Scientist: The target is an FAD-binding PCMH-type domain-containing protein from Treponema, possibly just one domain of it: MHLYKNSESSVIYYVKSLGQLCAVLRNVAQVQPVGGGTGLVQYQITPVLTLPSHLVVLNGVPELKDISKTEHFLEFGGAVSLQAIVRLGRKNIPVALHEALSHAANPGIRTLATIGGNIAGTRPHASALAPLIALDAKMEVRTGHENFWISVAHYAHARSDTLRHRSHVITRIRLPTDYWDFSYYRRIGSRALFGERADFVFLAQQQKNALSEMRMVFFSDVVMRNREFDNLLLGRAIPLSAGDIAAIVYRSREFFAPESFKSAYIAHCFFHLLEDCLRRLR

The starting design is a 92-residue minibinder: DDDDDDDDDKRDRKIIKEALKELKKNLKKADDMSTEEIQKIFEGLFQKLFNKGPSDESIIELIIKLLQFIKNTKNPSRIRFLMALRDYFYYF

The predicted pose of the binder on its target:
Amino acid sequence: MHLYKNSESSVIYYVKSLGQLCAVLRNVAQVQPVGGGTGLVQYQITPVLTLPSHLVVLNGVPELKDISKTEHFLEFGGAVSLQAIVRLGRKNIPVALHEALSHAANPGIRTLATIGGNIAGTRPHASALAPLIALDAKMEVRTGHENFWISVAHYAHARSDTLRHRSHVITRIRLPTDYWDFSYYRRIGSRALFGERADFVFLAQQQKNALSEMRMVFFSDVVMRNREFDNLLLGRAIPLSAGDIAAIVYRSREFFAPESFKSAYIAHCFFHLLEDCLRRLR
Amino acid sequence: DDDDDDDDDKRDRKIIKEALKELKKNLKKADDMSTEEIQKIFEGLFQKLFNKGPSDESIIELIIKLLQFIKNTKNPSRIRFLMALRDYFYYF
Repeated sequence: MHLYKNSESSVIYYVKSLGQLCAVLRNVAQVQPVGGGTGLVQYQITPVLTLPSHLVVLNGVPELKDISKTEHFLEFGGAVSLQAIVRLGRKNIPVALHEALSHAANPGIRTLATIGGNIAGTRPHASALAPLIALDAKMEVRTGHENFWISVAHYAHARSDTLRHRSHVITRIRLPTDYWDFSYYRRIGSRALFGERADFVFLAQQQKNALSEMRMVFFSDVVMRNREFDNLLLGRAIPLSAGDIAAIVYRSREFFAPESFKSAYIAHCFFHLLEDCLRRLR
Repeated sequence: DDDDDDDDDKRDRKIIKEALKELKKNLKKADDMSTEEIQKIFEGLFQKLFNKGPSDESIIELIIKLLQFIKNTKNPSRIRFLMALRDYFYYF
């Protein structure tokens, strides 16, 4: 393991294997994983530079850069770049994930930013969360002493706050290979870092022109989804009538109360996107 | 193996040194620039850097050195430097 010391404030570990990575996580009490380094810049909101005392660079670990497909899932190593995923193309990855990542940053930054770093980052940097949650993605997490799998949904929830504050690395992300007949993704928000942000994802499957599966996920400052709402529409013939759409949007307020959104603007956008989405569902 | 690593390290260090030198030269003029003009300087720097292809580790080193330079500059526009850099790196 080659240890390079930054001349001023941080010790940087350039690990070359999972074994070396795990040794750093085990032996260094507080270490910040670094994928492409984009997070180091994005969180500098004051003139006082705040760099972690210990950084571990993941990009030298080959096991974290693999992309693989099995009979049942598609899997990315945690240090796979966003651009590498986008380059797989709409035929080889779920459309909602491709859409979300294609609108993240710019092509140059997407070659630096990693999928694991995107998931682990704070808002508004988590462009992958909504599509991954809708797809029922799971991820492998390594700490100094543990290796375990957790759903992306669980990781994003408040219950995993203690994990998000402990040294850990997302080493693999795994998606089911299920086909979706309908996929809808929209982003709300400006380019400004502190502007309001949201991602809307809606996935559906059908049999004989009736909905057989539906998933909707909305992410702004918290992840919003409701399986009872998802199940409410199952069995309905598509396309939906205008009257049915209006009734569904109106009733959705029982599941997504307007006051539970970050702002009235975000709530308004959500209900408009839901209506637009249901009009396009076919 | 080890010989290839040493050659790549030397090439990368030269690329990083030249990038930092160009950045420092351009940012000396920053008081006369808008935040948008400063952002274009970072954009140009990183586009050139990506074309030359240093290792990811070397790019991370550059990012850290760049942040330290911006922190330590006495130029009153350093907040504008940070904001311009951050906006270039934003995951929109």

Where does it sit?

Colleague: Its third helix lies along the target's I12, Y14, G36, G37, L40 and L49. Its fourth meets target V41, N106 and I109, and its tail reaches R191. These structures and all the binding outcomes are computational predictions, with nothing measured.

Scientist: The first step is I59A, R78K and Y88H. Binder I59 rests on target L112, R78 grazes P47, and Y88 lies against N106 and I109, hydrogen bonding to N106 through its backbone. What happens?

Colleague: The variant is predicted to bind more weakly. A59 still reaches L112, but K78 has no lasting contact and H88 only brushes its partners. Reduced hydrophobic packing may be responsible, though the changes can't be separated.

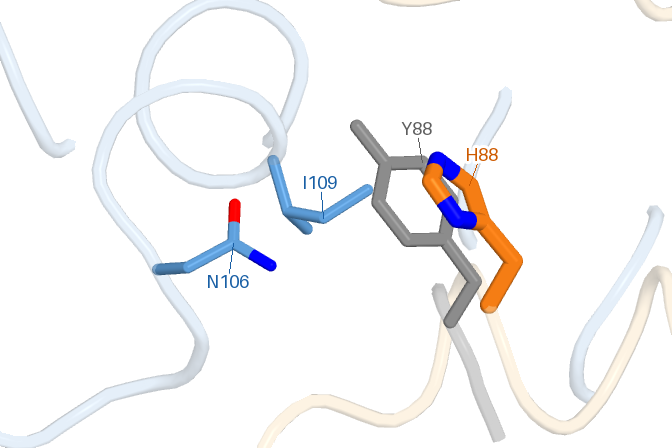
Y88H beside target N106 and I109, with the old side chain gray, the new one orange and target residues blue. The close-ups each come from a single predicted structure, whose polar contacts are dashed; the text follows the consensus of the predictions, so the two can differ.

Scientist: What about D56E? This third-helix aspartate hydrogen bonds to target N59 and forms a salt bridge with K65.

Colleague: Predicted binding is about the same. Glutamate keeps both interactions, so its extra length seems immaterial. The starting design remains the current lead.

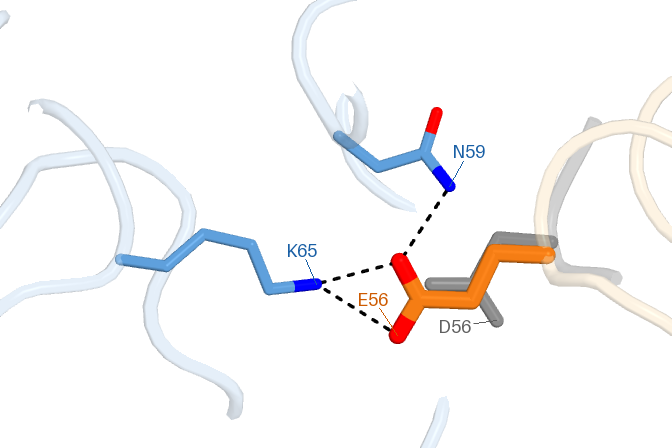
D56E with target N59 and K65.

Scientist: Now E61D, I63Y and L85F. Binder E61 skims target Y14, I63 sits against G37, and L85 against V41.

Colleague: That is a far poorer predicted binder, with no reliable placement on the target. Glycine lets a helix approach closely, so a ring at 63 might crowd it, but any of these changes could contribute.

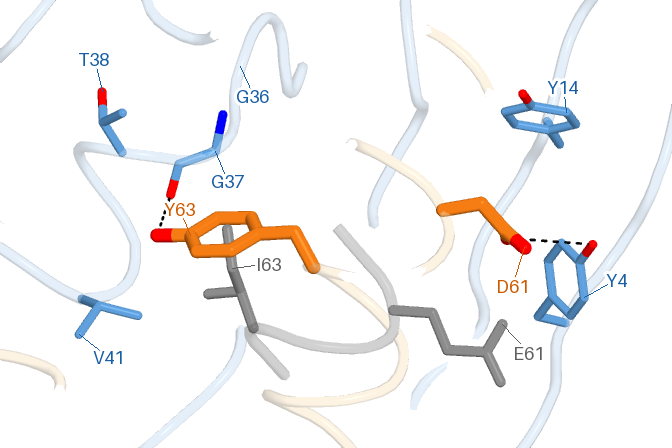
I63Y and E61D near target Y14, G36, G37 and V41.

Scientist: And R86S, Y91T and F92Y? Binder R86 touches target L193 and F194, and Y91 touches H125. F92 packs against S190, R191 and R197, with backbone hydrogen bonds to A105 and R187.

Colleague: Predicted binding hardly moves, so none is kept. S86 makes only glancing contacts, T91 meets R191, and Y92 lies against A105 and N106. The tail apparently has several comparable arrangements.

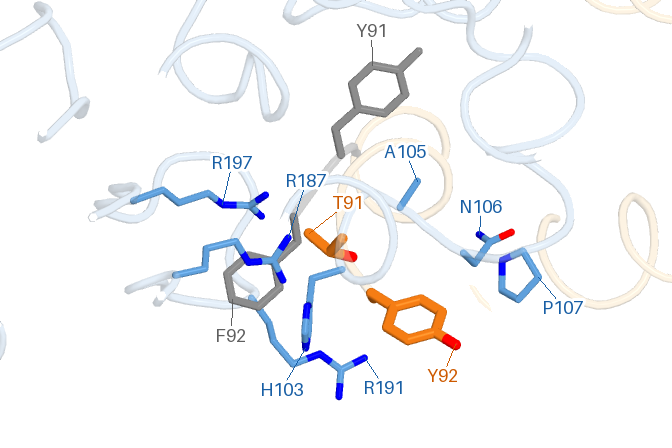
F92Y and Y91T near target A105, N106 and R191, with the old binder laid onto the new pose.

Scientist: Take L67F, I79E and L82M. Binder L67 nestles among target L40, Q44 and L49, I79 rests on P47, and L82 brushes Q44, T46 and P47.

Colleague: Together they are expected to hurt. F67 trades L40 for V41 and M82 packs against Q44 and P47, but E79 loses hold of the target. A carboxylate plausibly suits the proline ring less well than isoleucine does.

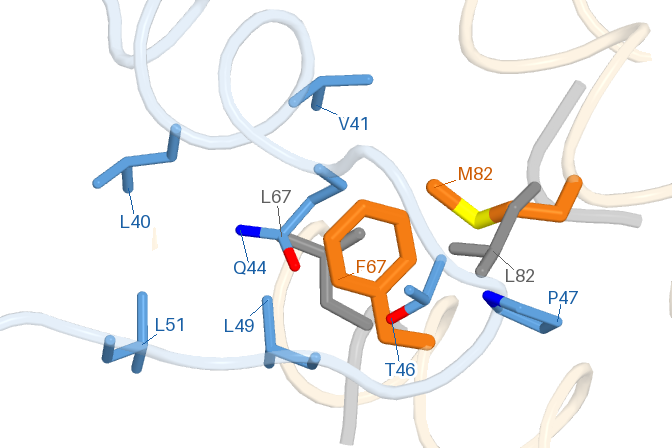
L67F and L82M among target L40, V41, Q44, P47 and L49.

Scientist: What does F92V do alone, given that phenylalanine's contacts around target A105 and R191?

Colleague: It is computed to be roughly neutral and isn't kept. Valine only grazes A105 and a few other target residues, suggesting that the terminal ring's many contacts add little.

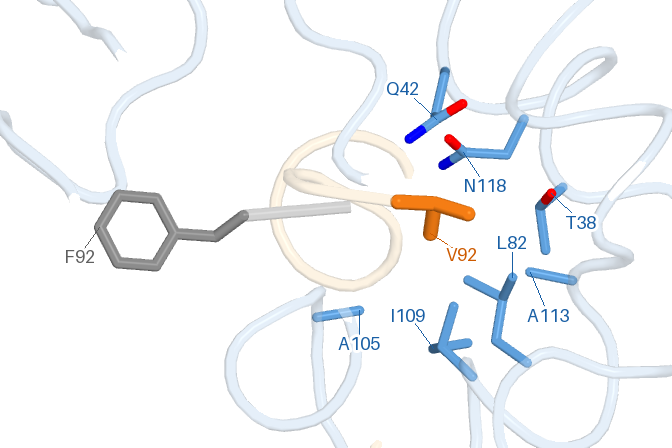
F92V near target A105, I109 and N118, with the old binder laid onto the new pose.

Scientist: How about Q39K, I60M and Y88W? Binder Q39, in the second helix, skims target R191. I60 fits against V34, G36 and V57, and Y88 against N106 and I109.

Colleague: Predicted binding is much weaker, and no dependable pose emerges. Longer or bulkier side chains at 60 and 88 may not fit, but the cause is unresolved.

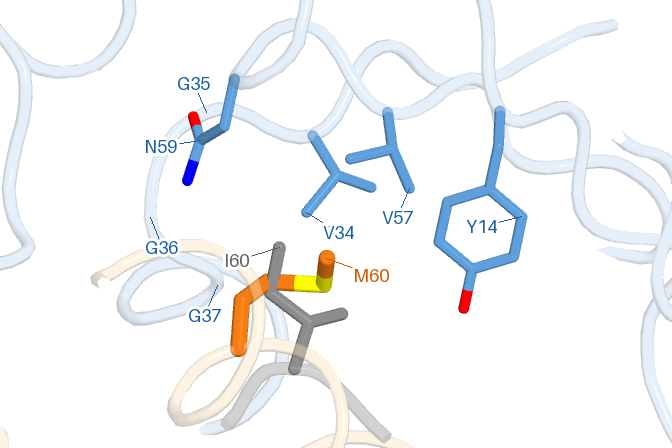
I60M beside target V34, G36, V57 and N59.

Scientist: Then E57Q, Y90F and F92T. Binder E57 touches target Y14 and pairs with K16. Y90 contacts P124, L193 and R197, hydrogen bonding to the arginine, and F92 lies by R191.

Colleague: This design is predicted to bind more tightly and becomes the current lead. Q57 keeps Y14 without the salt bridge, F90 shifts to Q42 and H125, and T92 meets N106. Losing the hydroxyl may let the ring settle better, though no single change can be credited.

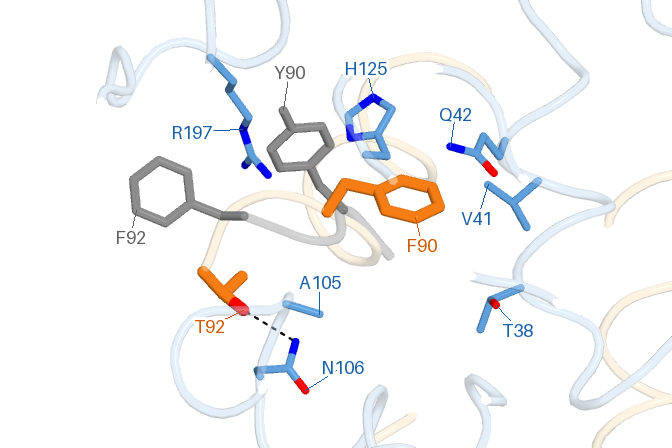
Y90F and F92T near target Q42, N106, H125 and R197.

Scientist: From there, D56Y, Y88R and F90Y? Binder D56 pairs with target K65, Y88 covers N106 and I109, and F90 touches Q42 and H125.

Colleague: The set is computed to be highly unfavorable, leaving the pose uncertain. The starting design accommodates Y90, so I suspect the lost acid at 56 or the new charge beside hydrophobic I109.

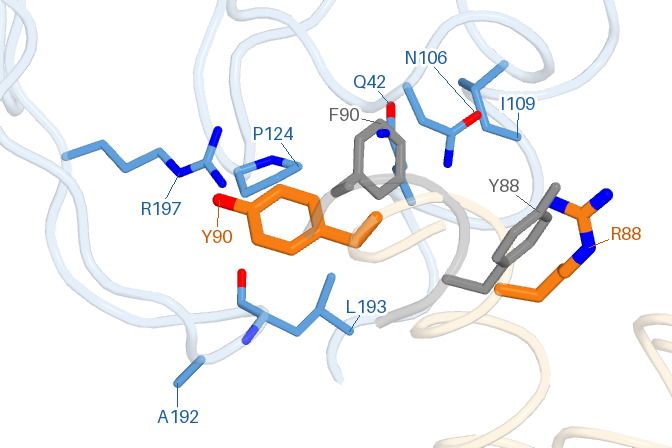
F90Y and Y88R near target Q42, N106, I109 and R197.

Scientist: And L82K by itself? That fourth-helix leucine leans on target Q44.

Colleague: It is predicted to bind more weakly. Lysine keeps Q44, reaches L49 and hydrogen bonds to the T46 backbone, while binder Y88 loses its bond to N106. The new bond may not repay the cost of partly burying a polar group.

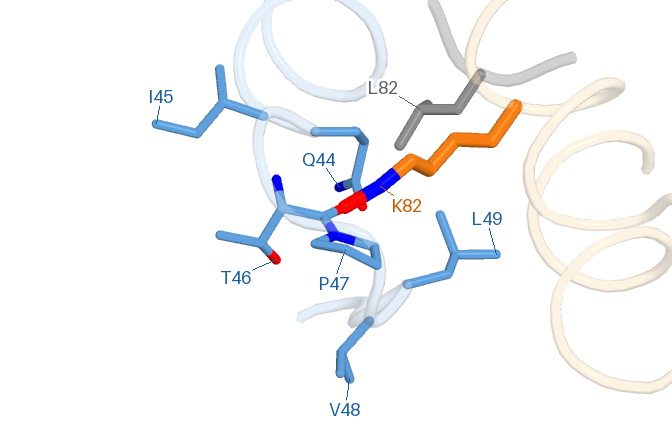
L82K with target Q44, T46, P47 and L49.

Scientist: What about F89M, also in the fourth helix? The ring sits against target T38, V41 and I109.

Colleague: Predicted binding is stronger, making this the current lead. Methionine keeps those partners and adds a backbone-to-backbone hydrogen bond with N106. Binder F90 gains T38 and A105, although D56 loses its salt bridge. A flexible hydrophobic chain probably lets the helix end seat better.

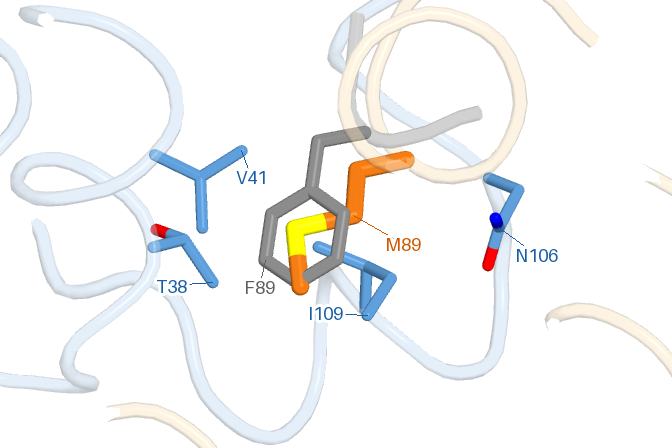
F89M among target T38, V41, N106 and I109.

Scientist: Now E61W, N72L and L82Q. Binder E61 and N72 only skim target Y14 and E8, respectively, and L82 rests on Q44.

Colleague: That gives a poorer predicted binder. W61 and L72 remain peripheral, while Q82 gives up packing for a hydrogen bond to the T46 backbone. This echoes the lysine, and with methionine also appearing in a predicted loss, leucine seems the better fit.

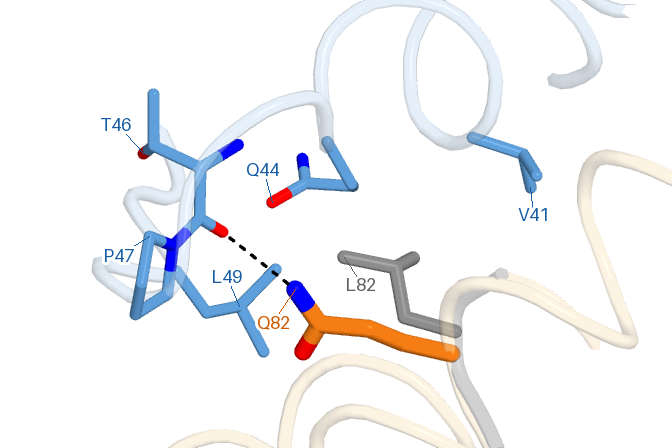
L82Q near target Q44, T46, P47 and L49.

Scientist: Consider I60T, R80K and R86Q. Binder I60 now touches target G36, V57 and N59, R80 has no persistent partner, and R86 hydrogen bonds to the Q44 backbone.

Colleague: These are expected to help, and all three enter the current lead. T60 hydrogen bonds to the G36 backbone and to N59. Q86 packs against V41 and bonds to the backbones of V41 and Q44, while K80 stays unengaged. Neutral polar groups satisfying exposed backbone could explain it, though neither is tested alone.

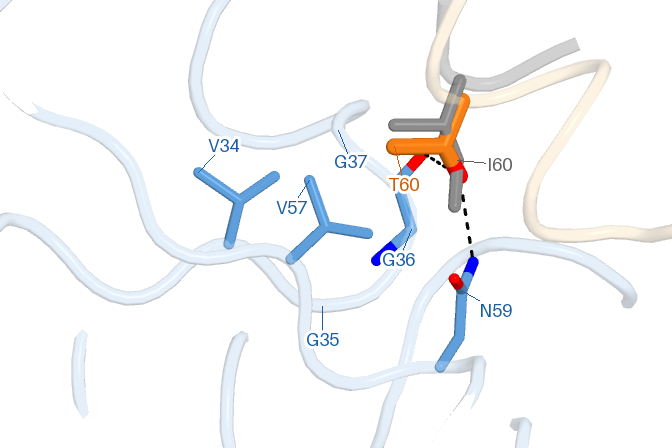
I60T beside target G36, V57 and N59.

Scientist: And K71F, Q86W and T92H? Binder K71 lies on target L49, Q86 holds the V41 and Q44 backbones, and T92 brushes N106 and R191.

Colleague: The combination is computed to be unfavorable. F71 spreads over Q44 and L49 through L51. W86 reaches R191 through L193 and bonds to the Q42 backbone, and H92's backbone bonds to R191. The broader contact may not offset losing glutamine's bonds and binder I79's packing on T46 and P47.

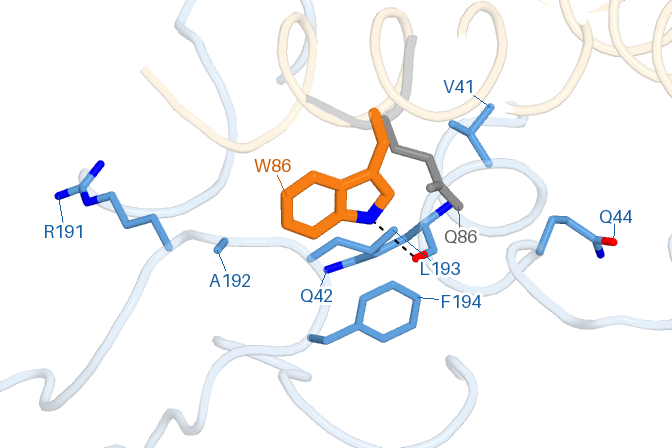
Q86W near target V41, Q42, Q44, R191 and L193.

Scientist: What about L85D, Y88E and T92L? Binder L85 covers target V41, Y88 lies on N106 and I109, and T92 grazes N106 and R191.

Colleague: This is predicted to bind far more weakly, with no trustworthy pose. Putting acids against hydrophobic V41 and I109 is the likeliest cause.

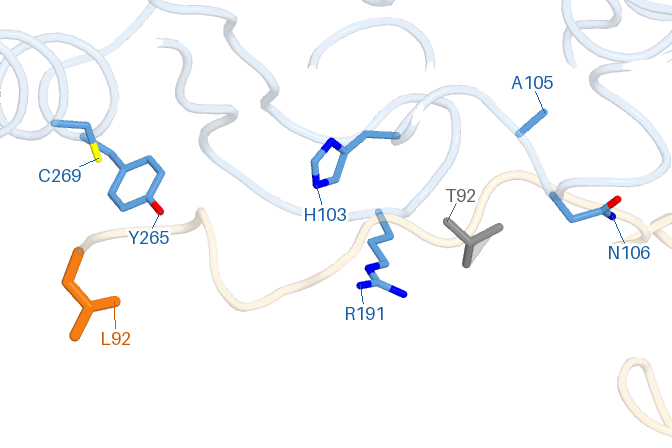
T92L near target A105, N106 and R191, with the variant laid onto the earlier design's pose.

Scientist: Which design is best overall?

Colleague: The current lead, carrying E57Q, I60T, R80K, R86Q, F89M, Y90F and F92T. It is a far better predicted binder than the start, with a confidently modelled interface: DDDDDDDDDKRDRKIIKEALKELKKNLKKADDMSTEEIQKIFEGLFQKLFNKGPSDQSITELIIKLLQFIKNTKNPSRIKFLMALQDYMFYT

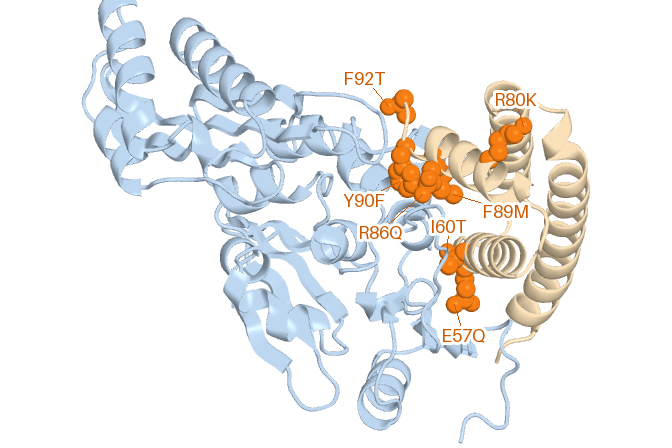
The final complex, target pale blue and binder pale orange, with side chains that differ from the start as orange spheres.

Scientist: So what does this target want?

Colleague: The predictions favor a hydrophobic core: binder L85, Y88, M89 and F90 over the target's T38, V41, N106 and I109, with methionine preferred to phenylalanine at 89. Around it, binder F50 and I59 cover target L112, I64 meets I12, L67 meets L40, and I79 and L82 hold the loop from Q44 to L49. Where target backbone is exposed, they favor neutral hydrogen bonders, threonine at 60 and glutamine at 86. The salt bridges and terminal phenylalanine appear dispensable.

They argue against lysine at 82 and, less firmly because the changes come in groups, against charges at 79, 85 or 88 and extra bulk at 60 or 63. Every variant replacing Y88 is a poorer predicted binder, so that tyrosine is best retained.